A binder at this site has to cover greasy side chains and accommodate charged ones within the same footprint. The target is a RusA family crossover junction endodeoxyribonuclease from Neisseriaceae, and the site spans a partly hydrophobic helix face, a nonpolar stretch of strand and loops rich in charge and glycine. The binder is a nanobody, numbered sequentially along its chain. All structures and binding effects here come from computation rather than measurement.

Target sequence: MILLPYPISTNRYWRTFRGMTVVSKEAKAYKEQVAQIAQLSGCIKHNGDVSIDITLYPKRNKDGSPNAKVMDLDNCLKVVLDALQGVAYDNDKQIKRINARYGQEPKDGGAVFVVIEAFQAV

Starting nanobody: QVQLVETGGGLVQTGGSLRLSCKASGRGLKYFSFGWFRQAPGKERDFVAKISWDGDYTTYADSVKGRFTISRDNASNMVYLLMNNLKPEDTAVYYCAAVLYYAGYAGSASSYNYWGQGTQVTVSS

A model of the two together, with the target as the first chain:
Amino acid sequence: MILLPYPISTNRYWRTFRGMTVVSKEAKAYKEQVAQIAQLSGCIKHNGDVSIDITLYPKRNKDGSPNAKVMDLDNCLKVVLDALQGVAYDNDKQIKRINARYGQEPKDGGAVFVVIEAFQAV
Amino acid sequence: QVQLVETGGGLVQTGGSLRLSCKASGRGLKYFSFGWFRQAPGKERDFVAKISWDGDYTTYADSVKGRFTISRDNASNMVYLLMNNLKPEDTAVYYCAAVLYYAGYAGSASSYNYWGQGTQVTVSS
Repeated sequence: MILLPYPISTNRYWRTFRGMTVVSKEAKAYKEQVAQIAQLSGCIKHNGDVSIDITLYPKRNKDGSPNAKVMDLDNCLKVVLDALQGVAYDNDKQIKRINARYGQEPKDGGAVFVVIEAFQAV
Repeated sequence: QVQLVETGGGLVQTGGSLRLSCKASGRGLKYFSFGWFRQAPGKERDFVAKISWDGDYTTYADSVKGRFTISRDNASNMVYLLMNNLKPEDTAVYYCAAVLYYAGYAGSASSYNYWGQGTQVTVSS
């Protein structure tokens, strides 16, 4: 279980340069934060298939209310799952189940809560 | 593993000031949030102040707002509590606490995984 920083937007994570999609400087910084926090949490890289649960928490306004401008869950997934590559798993093909939802409690600066487990084959 | 050591407690007169220091040691301390708690004899441990891992968010208990200031210095791995205009009800053992990344909004002691030994602050009439 890992609590991670609120993701940067997909258009800040990937940029178009001369018709090619490239990883931005901001994305490299976010990936480094994710890697450091995961390591300190005791996150171990999985060699087998995984199940991933993601909860996106809104940013907290000054009055304590949740910020109404919250990232779309699909954009959150794109950024967070990319940032966890090389940290929680080597290849996104290892991901056999994804659950994503919004959390209700606002957090200072927002956050993403991630649970990564071995996937139970059926 | 994180270790926390508080210093700077002591005896001070009403209206006086103290600065508490918390020396943190361990790995990845720049990704830790810190808080100050206090416990008077026979009472619960109460939230005083917290500071986020990036320093951008501070929160104070209502009883200390405008009088106390939490700060951090990542270069020295120090967390501070500047206490001004001290009152007898501020008398307590003060504890530094730490948690990786985020320590809930409500200032609950259960959000923190690492604790110092405490330092006594006594405010005389």

In the starting model, Tyr31 of CDR1 lies against the target helix at Gln36, Ile37 and Leu40, and Tyr57 of CDR2 covers the target's Asp108 and Gly109. From CDR3, Leu100 meets the helix, Tyr101 reaches the target's Leu3, Leu4, Pro5 and Ile37, Tyr102 spans its Leu3, Lys107 and Asp108, and Tyr105 rests on its Arg60.

If you make Leu100Asn in this binder, predicted binding goes down sharply. The leucine sits against the target's Leu40 and Ser41, and with asparagine there is no reliable model of the complex. The two side chains are similar in size, so the likely cost is putting a polar amide against a hydrocarbon surface.

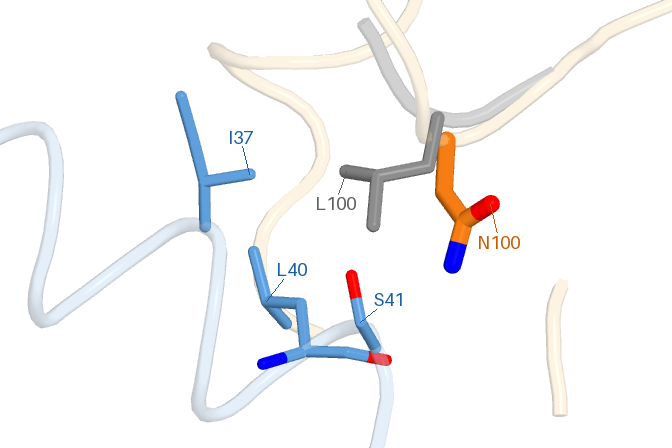
Leu100Asn overlaid on the earlier pose near target Ile37, Leu40 and Ser41, with the old side chain gray, the new one orange and target residues blue. The close-ups each come from a single predicted structure, whose polar contacts are dashed; some don't hold up in repeat predictions, and the text doesn't count them.

If Gly28Ser + Leu100Arg is made, binding is likely to be much poorer. Gly28 in CDR1 only grazes the target's Leu40, whereas Leu100 leans on it, and the variant has no convincing placement. A long, charged arginine plausibly suits this spot badly, though the serine may contribute.

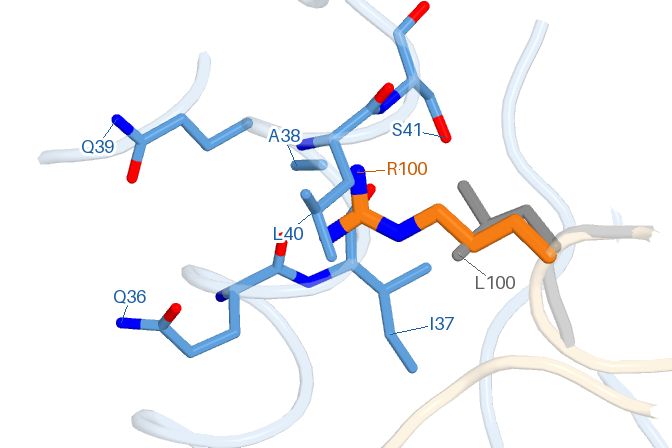
Leu100Arg overlaid on the earlier pose, beside the target helix from Gln36 to Ser41.

Leu100Val + Asn113Ser leaves the nanobody a stronger predicted binder, and this becomes the best design so far. Valine keeps the contact with the target's Leu40 and trades Ser41 for Ile37, while the binder's Phe32 also settles onto Leu40. In this model the binder's Tyr31 extends to Gln33, and its Tyr101 hydrogen bonds to the backbone of Gly110. Position 113 in CDR3 has no lasting contact either way. A compact nonpolar residue at 100 may let the helix sit more snugly, but neither replacement is tested alone.

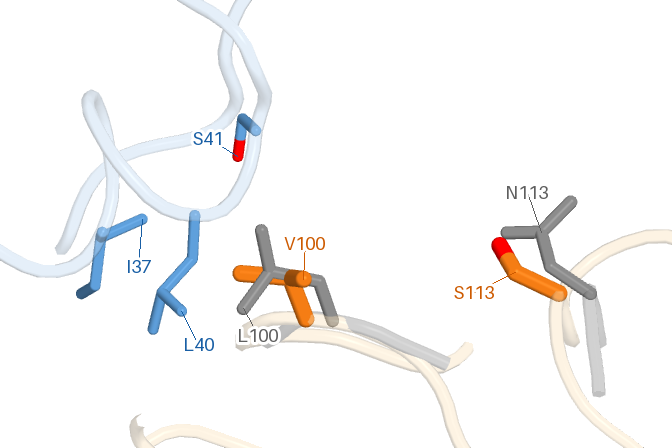
The Leu100Val + Asn113Ser variant, with target Ile37, Leu40 and Ser41.

With Tyr31Trp + Tyr57Arg in place, the binder is predicted to underperform the best design so far. Tryptophan covers the same helix residues as tyrosine and adds a hydrogen bond to the target's Gln36. Arginine stays against the target's Asp108 but gives up Gly109, and forms no salt bridge despite the opposite charges. The bond from Tyr101 to Gly110 also disappears. These losses may outweigh the new bond, although the two replacements cannot be separated.

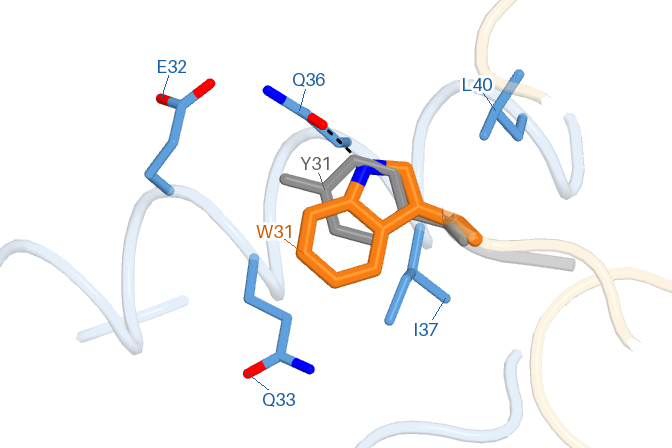
Tyr31Trp beside target Gln33, Gln36, Ile37 and Leu40.

Make Tyr57Phe + Thr59Ile, and modelled binding goes down. Phenylalanine still covers the target's Asp108 and Gly109, while isoleucine loses the threonine's faint touch on Arg60. The contacts change too little to explain the result. Both replacements remove a CDR2 hydroxyl, which may be unwelcome beside charged loops.

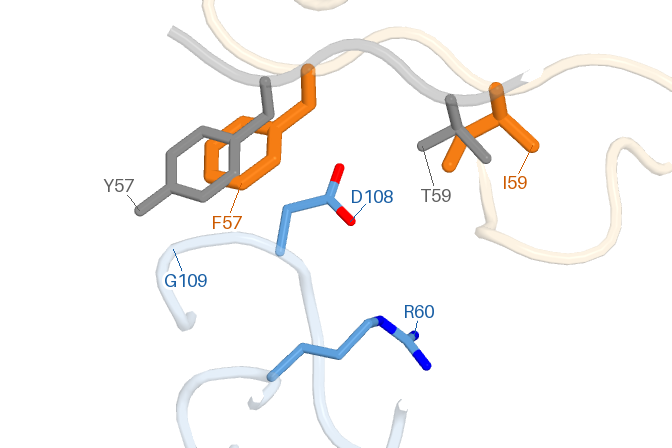
Tyr57Phe + Thr59Ile, with target Arg60, Asp108 and Gly109.

If Tyr31Glu + Tyr105Glu is made, binding is expected to be far poorer. One ring leaves the target helix, the other leaves Arg60, and no dependable pose remains. Glutamate could in principle pair with that arginine, but any such benefit seems too small to offset the lost rings and a charge near the target's Ile37 and Leu40.

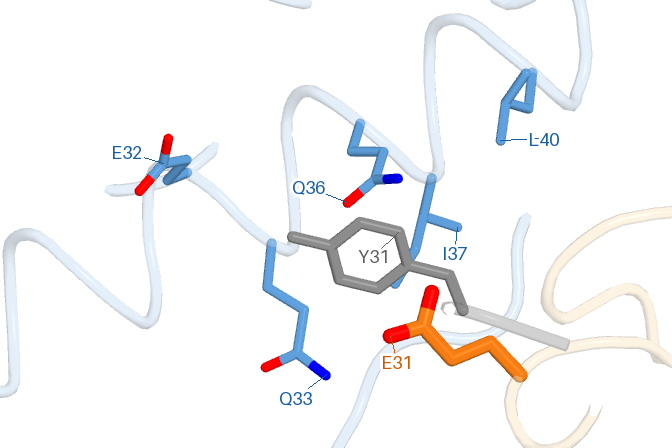
Tyr31Glu alongside target Glu32, Gln33, Gln36, Ile37 and Leu40.

Tyr57Leu + Tyr105Leu leaves the design a much weaker binder in the prediction, with its placement uncertain. The tyrosines lie against the target's Asp108, Gly109 and Arg60. Flat rings suit exposed backbone and arginine side chains, so the inference is that greasiness alone is not enough at one or both positions.

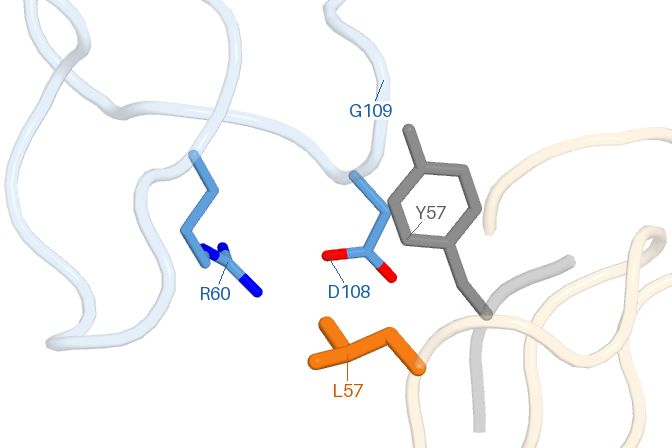
Tyr57Leu near target Arg60, Asp108 and Gly109.

With Tyr31Thr in place, the binder appears in the model to fall far behind the best design so far, and it finds no well-defined pose. Tyrosine stretches across the target's Gln33, Gln36, Ile37 and Leu40. Threonine keeps a hydroxyl but is probably too short to cover that much helix.

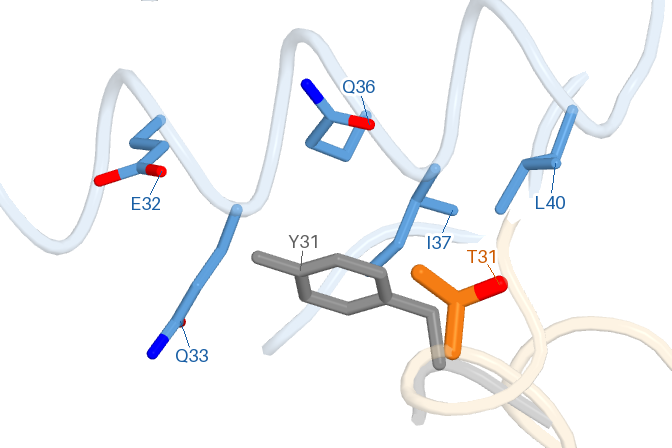
Tyr31Thr overlaid on the earlier pose, with target Gln33, Gln36, Ile37 and Leu40.

If you make Tyr101Leu + Tyr102His, computed binding drops. Leucine keeps the contacts with the target's Leu3, Leu4, Pro5 and Ile37, though it cannot bond to Gly110. Histidine lets go of Lys107 and Asp108 and only brushes Leu3. New hydrogen bonds from the binder's Tyr31 to Gln36 and Tyr57 to the Gly109 backbone do not compensate. The retreat at 102 is the more obvious suspect, but the round does not isolate it.

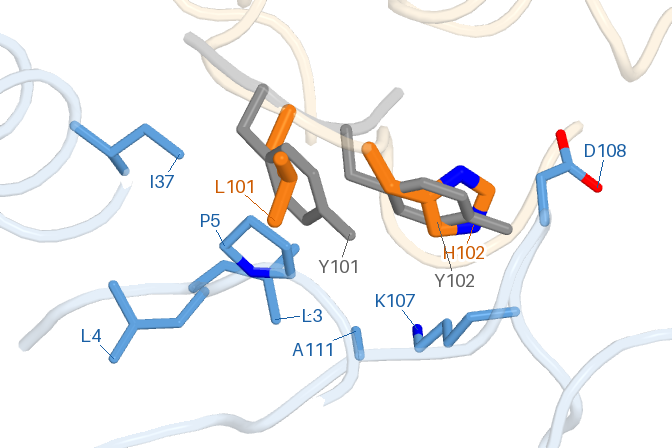
Tyr101Leu + Tyr102His among target Leu3, Leu4, Pro5, Ile37, Lys107 and Asp108.

If Tyr31Phe is made, predicted binding is poorer. The ring meets the same helix residues as before, so the contacts do not explain the decline. The missing hydroxyl may matter beside the target's Gln33 and Gln36, although the penalty is smaller than for threonine, which lacks the ring.

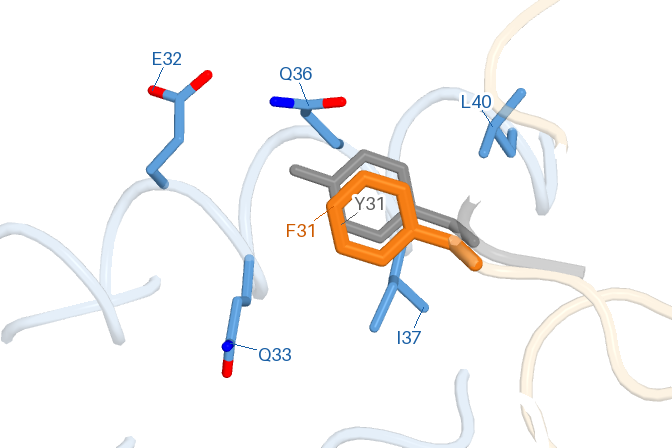
Tyr31Phe against target Gln33, Gln36, Ile37 and Leu40.

Tyr31Thr + Tyr101Met is predicted to leave a far weaker binder. The variant loses the rings that face the target helix and the patch around Leu3, and it cannot be placed with confidence. Tyr31Thr does comparable damage alone, so this round says little about methionine.

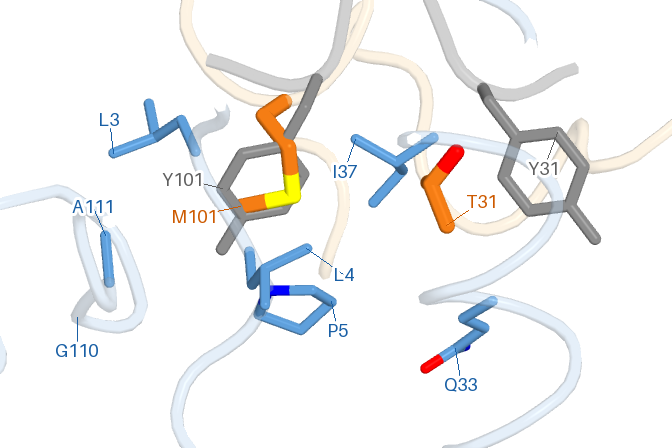
Tyr101Met + Tyr31Thr, with target Leu3, Leu4, Pro5, Gln33 and Ile37.

With Tyr101Phe in place, the binder is predicted to outbind the best design so far by a wide margin, and it takes over that role. Phenylalanine gives up the hydrogen bond to the target's Gly110, keeps Leu3, Leu4, Pro5 and Ile37, and adds Ala111. These side chains are all nonpolar. A buried hydroxyl must shed its water, and here that probably costs more than its hydrogen bond returns.

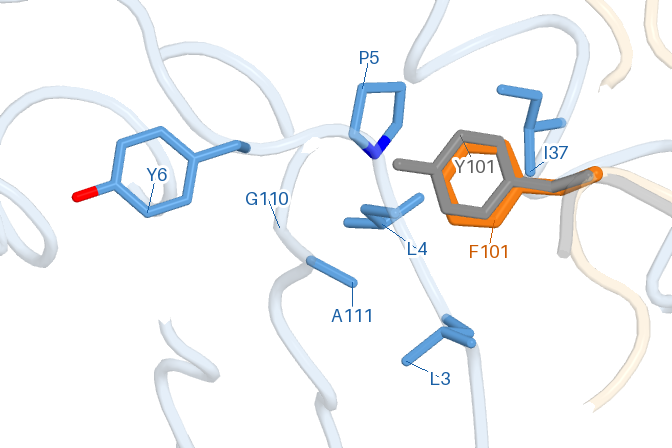
Tyr101Phe surrounded by target Leu3, Leu4, Pro5, Ile37, Gly110 and Ala111.

Make Trp53Tyr + Ala103Pro in this new design, and predicted binding falls steeply. Trp53 in CDR2 rests on the target's Gln33, whereas tyrosine only skims Gln33 and Pro5. Unlike the alanine, Pro103 engages the target, meeting Leu3, Lys107 and Ala111 and forming a backbone hydrogen bond with Asp108. The binder's Lys50 also gains a salt bridge to Asp108. However, Tyr102 loses Leu3, Lys107 and its own bond to the Asp108 backbone. Proline may reshape CDR3 at Tyr102's expense, and the smaller ring at 53 may add to the loss.

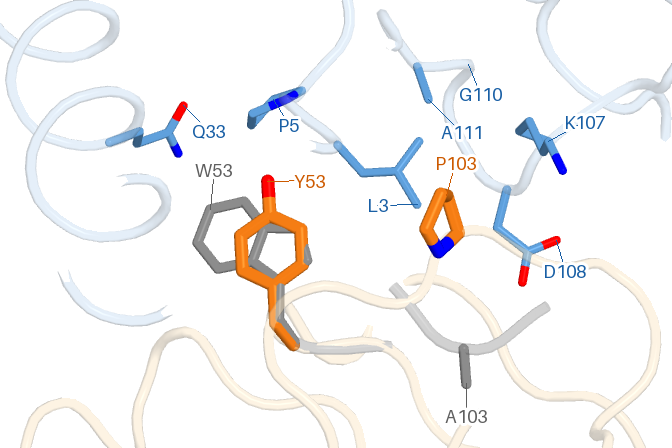
Ala103Pro + Trp53Tyr, with the old binder overlaid on the new pose near target Leu3, Pro5, Gln33, Lys107, Asp108 and Ala111.

If Phe32Thr + Thr59Ile is made, binding is likely to be much poorer, and the model yields no trustworthy pose. Phe32 helps cover the target's Leu40, while Thr59 is only marginally in touch with Asp108. Losing the ring is the more plausible cause, but Thr59Ile also appears in an earlier unfavorable pair and cannot be cleared.

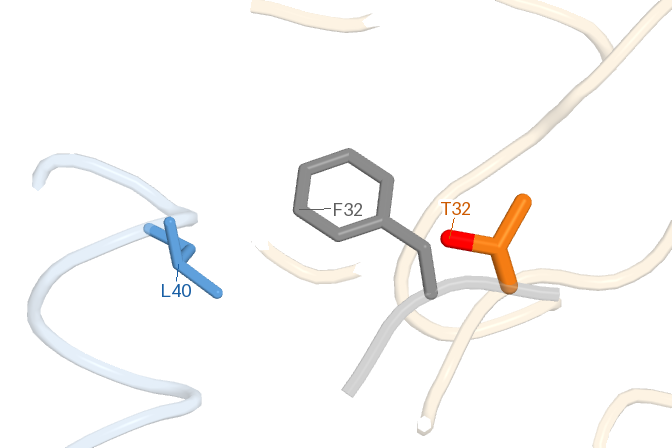
Phe32Thr next to target Leu40.

Tyr105Pro leaves the nanobody a weaker predicted binder. The tyrosine both lies against the target's Arg60 and hydrogen bonds to it, while proline just grazes the target's Glu105. The binder's Trp53 picks up Pro5, but Tyr102 loses its bond to the Asp108 backbone. Proline seems both to remove the arginine's partner and to disturb the loop.

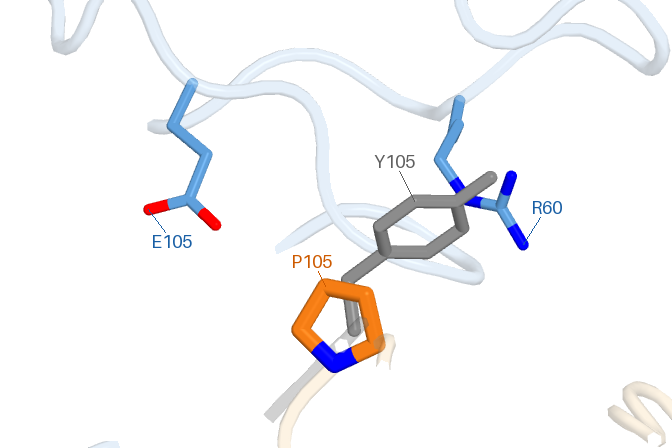
Tyr105Pro with target Arg60 and Glu105.

The best design overall carries Leu100Val + Tyr101Phe + Asn113Ser. It has a confidently modelled interface and is predicted to bind far better than the starting nanobody.

Final sequence: QVQLVETGGGLVQTGGSLRLSCKASGRGLKYFSFGWFRQAPGKERDFVAKISWDGDYTTYADSVKGRFTISRDNASNMVYLLMNNLKPEDTAVYYCAAVVFYAGYAGSASSYSYWGQGTQVTVSS

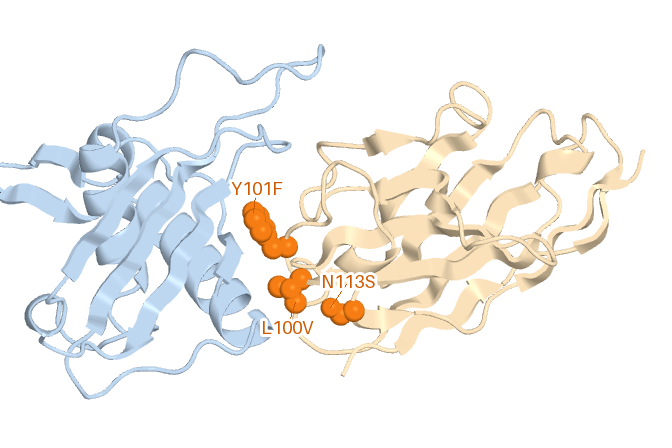
The final complex, with the target pale blue, the binder pale orange and side chains that differ from the start as orange spheres.

For this target, the predictions favor a nonpolar center with aromatic residues around it. Binder position 101 does best as phenylalanine, filling the patch formed by the target's Leu3, Leu4, Pro5, Ile37 and Ala111. Position 100 suits a compact hydrophobic residue such as valine, which shares the target's Leu40 with the binder's Phe32. Where the surface turns more polar, tyrosine is preferred: at 31 across the helix, at 105 against Arg60 and, on the evidence of paired replacements, at 57 and 102 along the Lys107 to Gly109 loop. Trp53 against the target's Gln33 is likewise worth keeping. The predictions argue against polar or charged residues at 100, short side chains in place of the interface rings, and prolines in this stretch of CDR3. A new hydrogen bond or salt bridge is no assurance of better predicted binding when existing packing is lost.